User: A helix methionine, flexible and hydrophobic, sits beside an open strand edge on my target, a thioesterase domain-containing protein from an Acidiferrobacteraceae bacterium.

Target: MSFETIIKVDKHHIDYLKHLNHVETVRFIEQGRSDWLKMCGLYALGVETIDGPPRYASVVVNINYNYRLECSLGELLRITTKPEHIGNKSYRLRHEMIKPDGSIAFDGQVISVVMDLTTRDIVPVPDCMARHFS

Starting minibinder: GASVAVRRDPARNRLTIDADFEGLAALDREDLAALRRFGRRVTLRVRDADGEVVVEATPERLLALVAQITRDGRSELPARLLAALRAPPPQ

Here is the predicted structure of the unmutated complex.
């Protein structure tokens, strides 16, 4: 199963050069990662109420990001999130940001751990996430 | 193998699933429960004998459809898919 988040470049994302700001790009990637984690059920794991605070959080420990092409106002961008590698207490996701013409404007890897917010311990990657790795 | 692509549009609070028959039939209960976390509005795009079928369904109806396809096999999938997607949701 592949997973994407769609974000349109709006006026407040644009810098003086009339292109998507590199900090806003990171926010788009973070939205894609957050949507993927929500799909896995991380934020619902161990929660007693539907709208209660999450018990577990993903914590980023390493980022490798590559900015390849500029993105313009009005472009509809596809942010992909792929499970790439899983360790005992860490995991790696790959992201791509794809322009309407299919070209890749950004790609990167994010290494993360899962923290139990009650104990503040780093825990093994939960089964609800682990099932998405091959 | 089976082709399933999930697309989230957070600005519109929408979820789109693009699948072929094999991809749709291969979704399990955990996959469908995962998709339900994005709310009750799911746009399903599935390929059948007459082209692409695009309908709005609840995750619960999608789960029922997959279970029905798995039970009855692939030979009846196009007609059964359209009938299931057009049926009123259960109360």
């Amino acid at each position: 199963m592949s997973f994407e988040t769609i974000i349109k470049v709006d006026k407040h994302h644009i810098d003086y050069l009339k292109h998507l700001n590199h900090v806003e790009t990171v926010r788009f990637i973070e939205q894609g990662r957050s949507d993927w984690l929500k799909m896995c059920g991380l934020y619902a794991l161990g929660v007693e109420t539907i709208d209660g605070p999450p018990r577990y959080a993903s914590v980023v420990v390493n980022i490798n990001y590559n900015y390849r092409l500029e993105c313009s106002l009005g472009e509809l961008l596809r942010i992909t999130t792929k499970p790439e590698h899983i360790g005992n207490k860490s995991y790696r996701l790959r992201h791509e940001m794809i322009k309407p013409d299919g070209s890749i404007a950004f790609d990167g890897q994010v290494i993360s751990v899962v923290m139990d917010l009650t104990t503040r311990d780093i825990v093994p990657v939960p089964d609800c996430m682990a099932r998405h790795f091959s | 193998g089976a082709s399933v692509a999930v697309r989230r549009d957070p600005a519109r609070n929408r979820l789109t699933i693009d699948a072929d028959f094999e991809g749709l039939a291969a979704l399990d209960r955990e996959d469908l429960a995962a998709l339900r976390r994005f709310g009750r509005r799911v746009t399903l795009r599935v390929r059948d004998a007459d082209g692409e079928v695009v309908v709005e369904a609840t995750p619960e109806r999608l789960l029922a459809l997959v279970a029905q396809i798995t039970r009855d096999g692939r030979s009846e999938l196009p007609a059964r898919l359209l009938a299931a997607l057009r049926a009123p949701p259960p109360q």

Advisor: That is target M39. The binder's second helix lies against it, while its first strand pairs with the target's edge. All structures and binding outcomes here are computed, not measured.

User: The first step mutates the binder: V to A at position 4, A to V at 5, and P to F at 78. On the first strand, V4 contacts target M1 and S2, and A5 grazes S2. P78 has no lasting contact.

Advisor: This is a far poorer predicted binder, with no reliable placement. Lost hydrophobic contact with M1 may contribute.

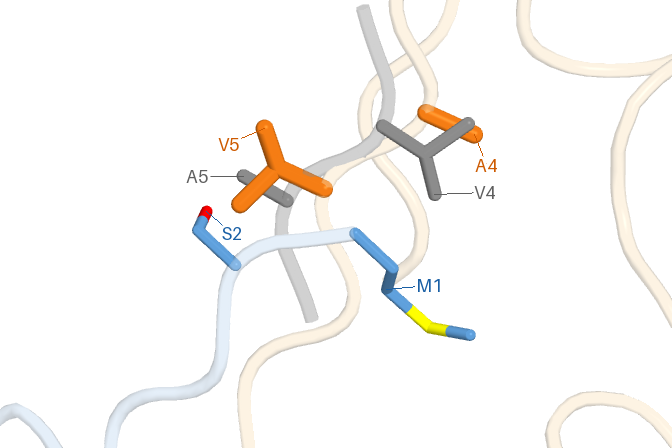
V to A at 4 and A to V at 5, overlaid on the earlier pose, with old side chains gray, new ones orange, and target M1 and S2 blue. The close-ups each come from a single predicted structure, whose polar contacts are dashed; the text follows the consensus of the predictions, so the two can differ.

User: What about L to R at position 63, in the third helix, off the interface?

Advisor: Predicted binding is much poorer, and the pose uncertain. Target contacts don't explain it; perhaps the charge disrupts the binder's fold.

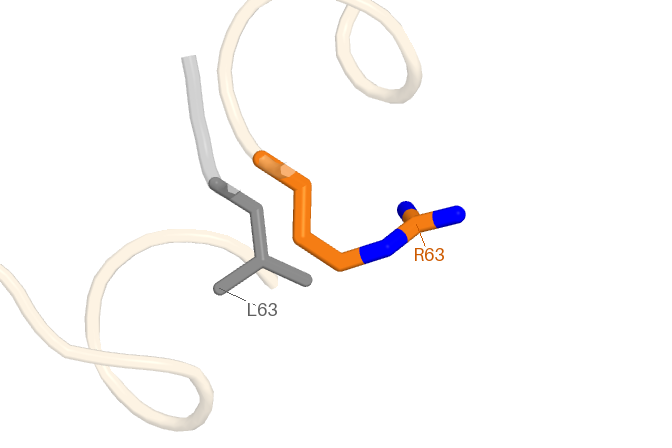
L to R at 63, overlaid on the earlier pose, with no target residue nearby.

User: And P to I at position 10, a loop residue touching target T5 and Q31?

Advisor: It is about as good a predicted binder, so the start remains the working design. I10 adds contact with target I7 and a backbone hydrogen bond to I6, plausibly using the amide hydrogen that proline lacks.

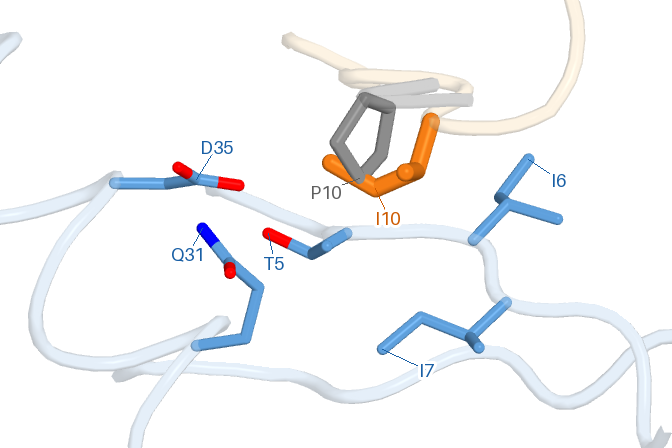
P to I at 10, beside target T5, I6, I7 and Q31.

User: Take V to R at position 6, R to S at 8, P to A at 10, and A to V at 34. V6 and R8 pair with the target strand, P10 meets target T5, and A34 meets M39.

Advisor: A far poorer predicted binder results, without a dependable pose. One suspect is the charge placed near hydrophobic target F3.

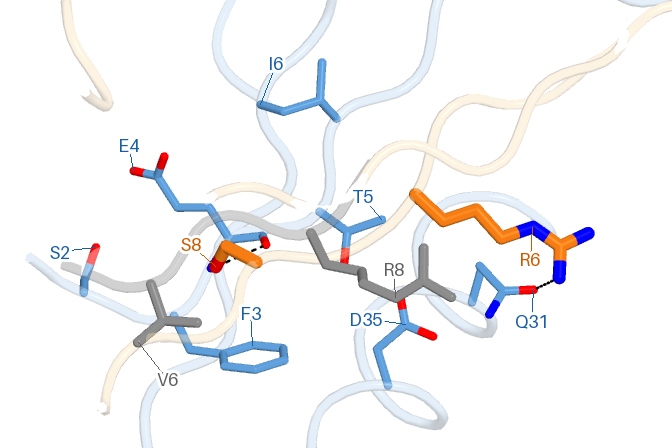
R to S at 8 and V to R at 6, near target F3, E4 and D35.

User: In the second helix, how about E to A at position 30, A to D at 34, and R to K at 37? E30 forms a salt bridge with target R131; the others contact M39.

Advisor: Modelled binding is much poorer, with no settled placement. Losing the bridge or putting a carboxylate against methionine could be responsible.

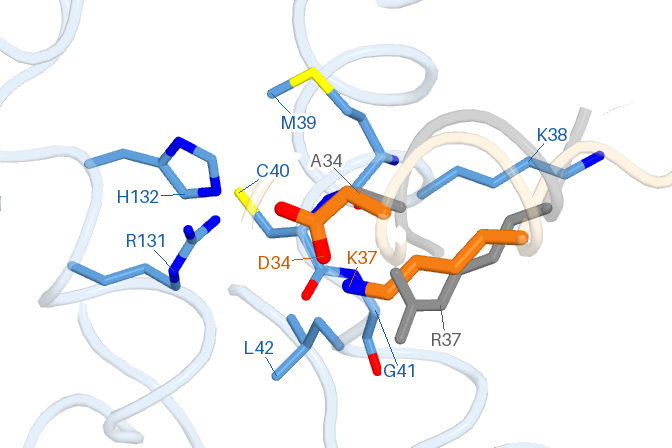
R to K at 37 and A to D at 34, overlaid on the earlier pose near target K38 and M39.

User: Suppose V to A at position 4, beside target M1, joins P to I at 10, beside target T5 and Q31?

Advisor: The pair makes a far poorer predicted binder that cannot be placed reliably. Since I10 alone is tolerated, shrinking V4 is the likely cause.

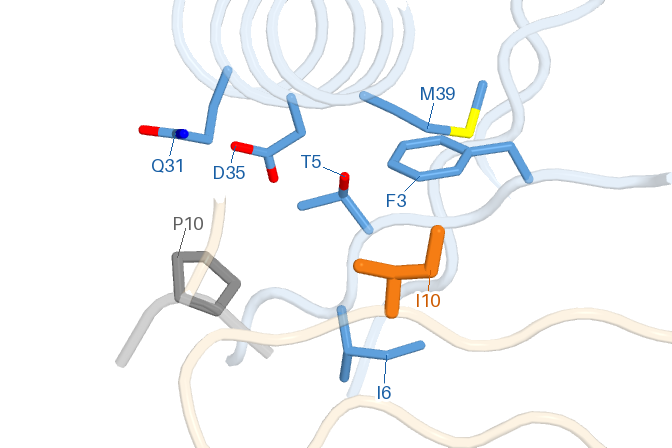
P to I at 10, overlaid on the earlier pose near target T5 and Q31.

User: And only V to S at position 4, at that M1 contact?

Advisor: Again predicted binding is far poorer and the pose unclear. Valine favors strands and offers more hydrophobic surface than serine or alanine, which may explain both losses.

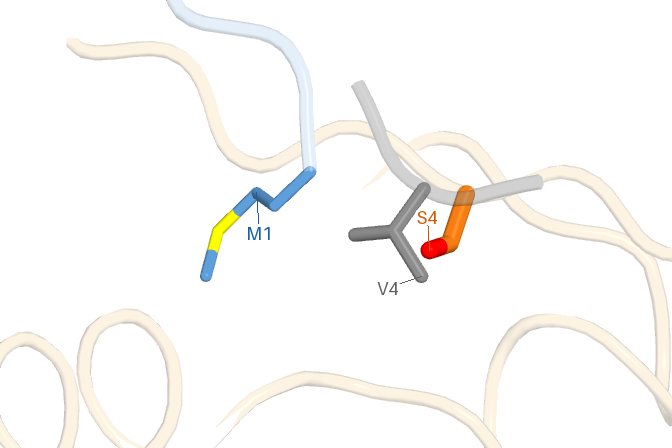
V to S at 4, overlaid on the earlier pose beside target M1.

User: What of A to S at position 34, which rests against target M39?

Advisor: This is a better predicted binder and becomes the working design. S34 keeps that contact, while binder R7 lies against target E4 and binder R37 gains a salt bridge to target D51. The benefit may be indirect.

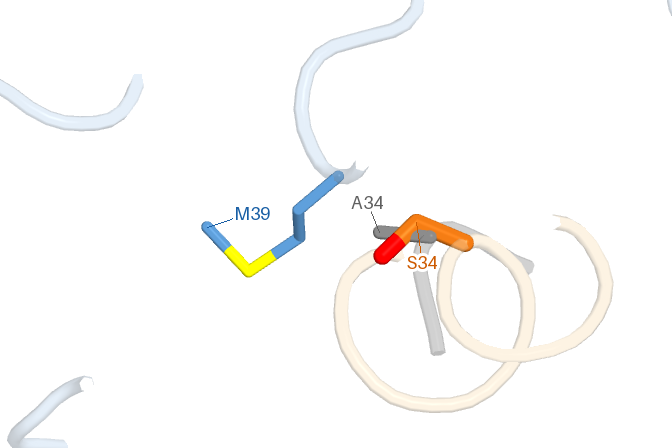
A to S at 34, beside target M39.

User: Next come V to I at position 6, R to Q at 8, and D to G at 9. The first two pair with the target strand; D9 brushes target I6.

Advisor: They give a much poorer predicted binder with no trustworthy pose. Flexible glycine may loosen the strand, though its effect isn't isolated.

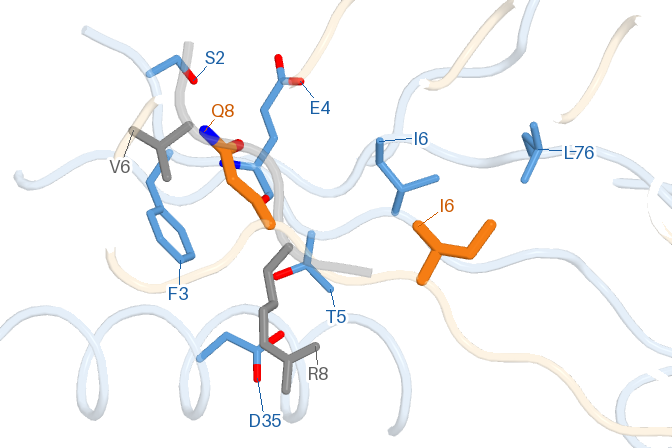
R to Q at 8 and V to I at 6, near target F3, E4 and D35.

User: How about R to N at position 7 and D to W at 31? These form salt bridges with target E4 and R131, respectively.

Advisor: The variant is a poorer predicted binder. It sits differently, with N7 against target I6 and W31 against M39. Both bridges disappear, probably at a cost.

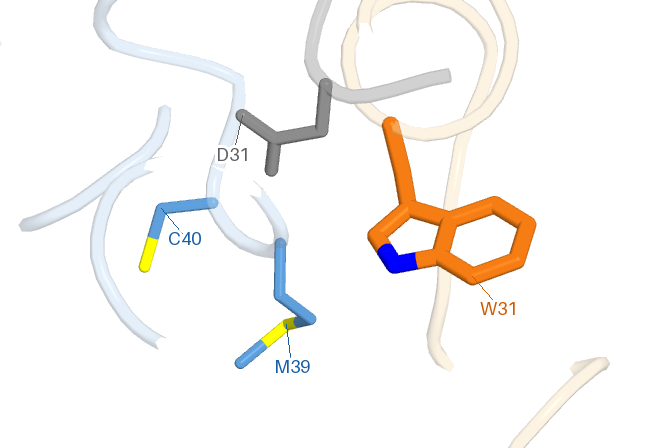
D to W at 31 near target M39 and C40, with the old binder overlaid on the new pose.

User: Consider A to V at position 5, P to I at 10, and D to L at 31. A5 grazes target S2, P10 meets T5 and Q31, and D31 contacts M1 and R131.

Advisor: Together they make a better predicted binder, and all carry forward. V5 touches target E4, I10 adds I6 and I7, and L31 spans M1 and M39. Binder R8 gains a salt bridge to target D35, although backbone bonds to target S2 vanish. Broader hydrophobic coverage plausibly helps, but no single mutation can be credited.

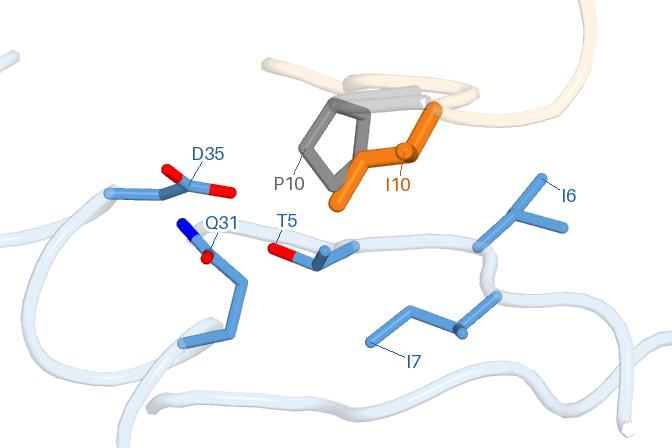
P to I at 10, among target T5, I6, I7 and Q31.

User: Now take V to S at position 5, R to Y at 8, I to P at 10, and A to R at 26. The first three line the target strand, R8 also bridges to target D35, and A26 skims M1.

Advisor: Predicted binding is far poorer. Y8 keeps the backbone pairing but loses the bridge, P10 retains only target T5, and S5 hydrogen-bonds to target S2. The losses probably outweigh that new bond.

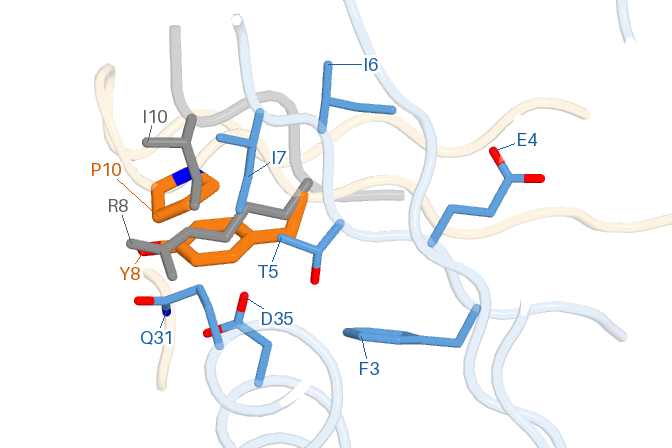
R to Y at 8 and I to P at 10, near target T5, I6 and D35.

User: And R to S at position 37, which currently contacts target K38 and Y43?

Advisor: It is a comparable predicted binder and isn't kept. S37 holds K38 but loses Y43, suggesting that the long side chain is dispensable.

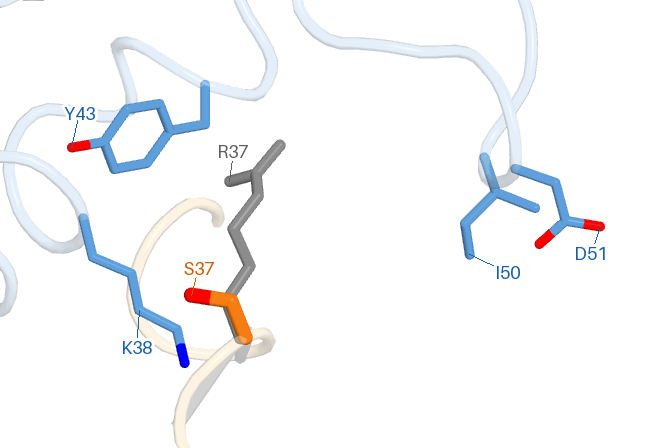
R to S at 37, near target K38 and Y43.

User: What about V to I at position 4, A to K at 11, E to P at 30, and R to K at 37? V4 touches target M1, A11 brushes I6, E30 bridges to R131, and R37 meets K38 and Y43.

Advisor: That step yields a much poorer predicted binder. The pose shifts, and although K11 pairs with target D10, the bridges from binder positions 7 and 30 disappear. Proline may disturb the helix, but the causes aren't separable.

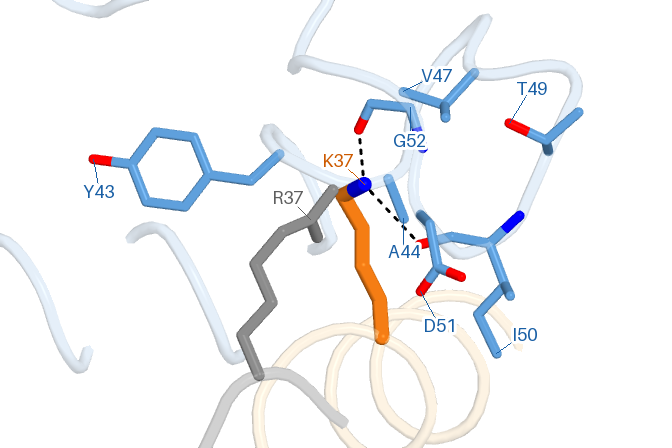
R to K at 37 near target I50 and G52, with the old binder overlaid on the new pose.

User: How does S to E at position 3 fare, on the first strand without a stable contact?

Advisor: Predicted binding is essentially unchanged, so the working design stays. E3 finds no steady partner either, which probably explains it.

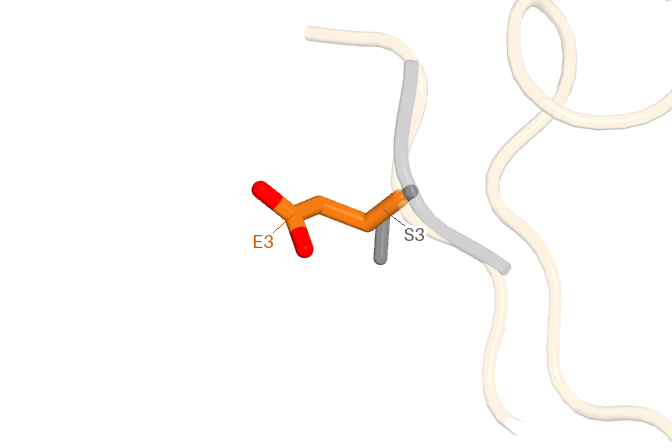
S to E at 3, with no target residue nearby.

User: Take R to M at position 7, D to Y at 9, I to L at 10, and F to Q at 38. The first three line the target strand; F38 nestles among target F3, D35, K38 and M39.

Advisor: It is a far poorer predicted binder, lacking a credible pose. Replacing the aromatic ring with a polar amide may hurt, as may losing R7's charge.

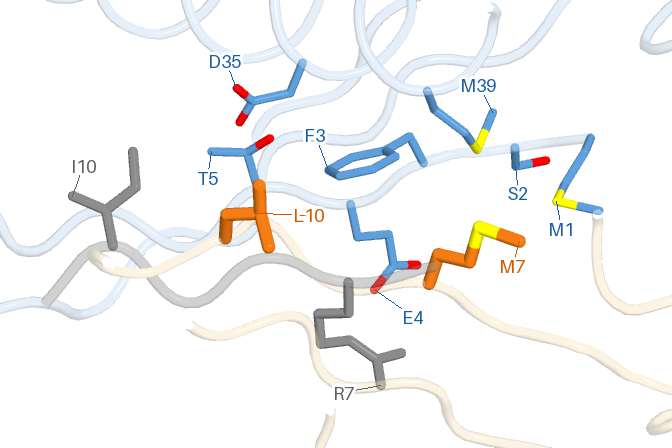
I to L at 10 and R to M at 7, overlaid on the earlier pose near target F3, E4 and T5.

User: And D to T at position 20, A to L at 26, E to L at 30, and R to S at 37? D20 has no regular contact, A26 skims target M1, E30 bridges to R131, and R37 meets K38 and Y43.

Advisor: A better predicted binder emerges and becomes the working design. L30 lies against target C128 and R131, S37 keeps a backbone bond to K38, and T20 and L26 make little or no contact. Hydrophobic packing may compensate for the lost bridge, though the gain belongs to the whole set.

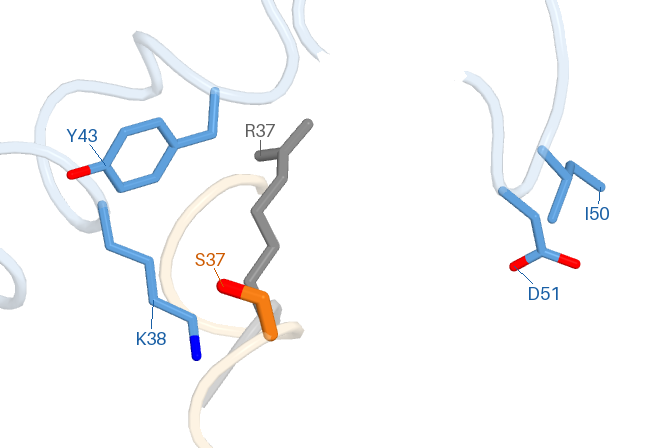
R to S at 37, near target K38, Y43, I50 and D51.

User: What of R to P at position 29 and P to I at 59, helix residues with no persistent target contact?

Advisor: This too is a better predicted binder, and both mutations stay. Neither engages the target, but binder V6 regains its backbone bond to target S2, and binder L35 meets M39 again. Proline often suits a helix's start, so the effect may come through the binder's shape.

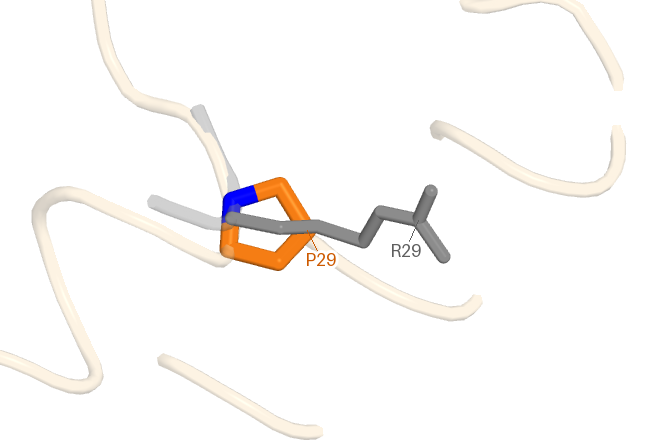
R to P at 29, with no target residue nearby.

User: Which design is best overall, and what does this target want?

Advisor: The best is this working design, a far better predicted binder than the start, with a confidently modelled interface: GASVVVRRDIARNRLTIDATFEGLALLDPLLLASLRSFGRRVTLRVRDADGEVVVEATIERLLALVAQITRDGRSELPARLLAALRAPPPQ

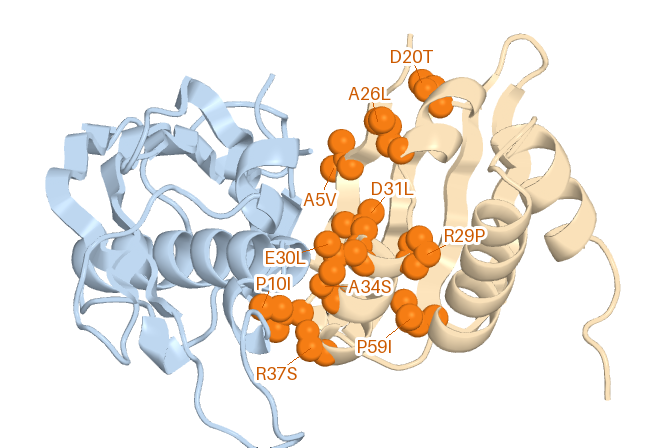
The final complex, with the target pale blue, the binder pale orange, and side chains that differ from the start as orange spheres.

The predictions favor a binder strand paired with target S2, E4 and I6. Valines at binder positions 4 and 6 cover target M1, F3 and M39, arginines at 7 and 8 complement target E4 and D35, and isoleucine at 10 extends the pairing, though it brings no gain alone.

On the second helix, they favor surrounding target M39 with hydrophobic L31, L35 and F38 and a small serine at 34, while binder D28 and L30 meet target R131 with charge and packing. Binder position 37 tolerates a short side chain.

They most clearly disfavor shrinking V4 or putting arginine at 63. Charge at 6 or 34, glycine at 9, proline at 30, a polar residue at 38 and loss of the strand arginines also look risky, though each appears only alongside other mutations.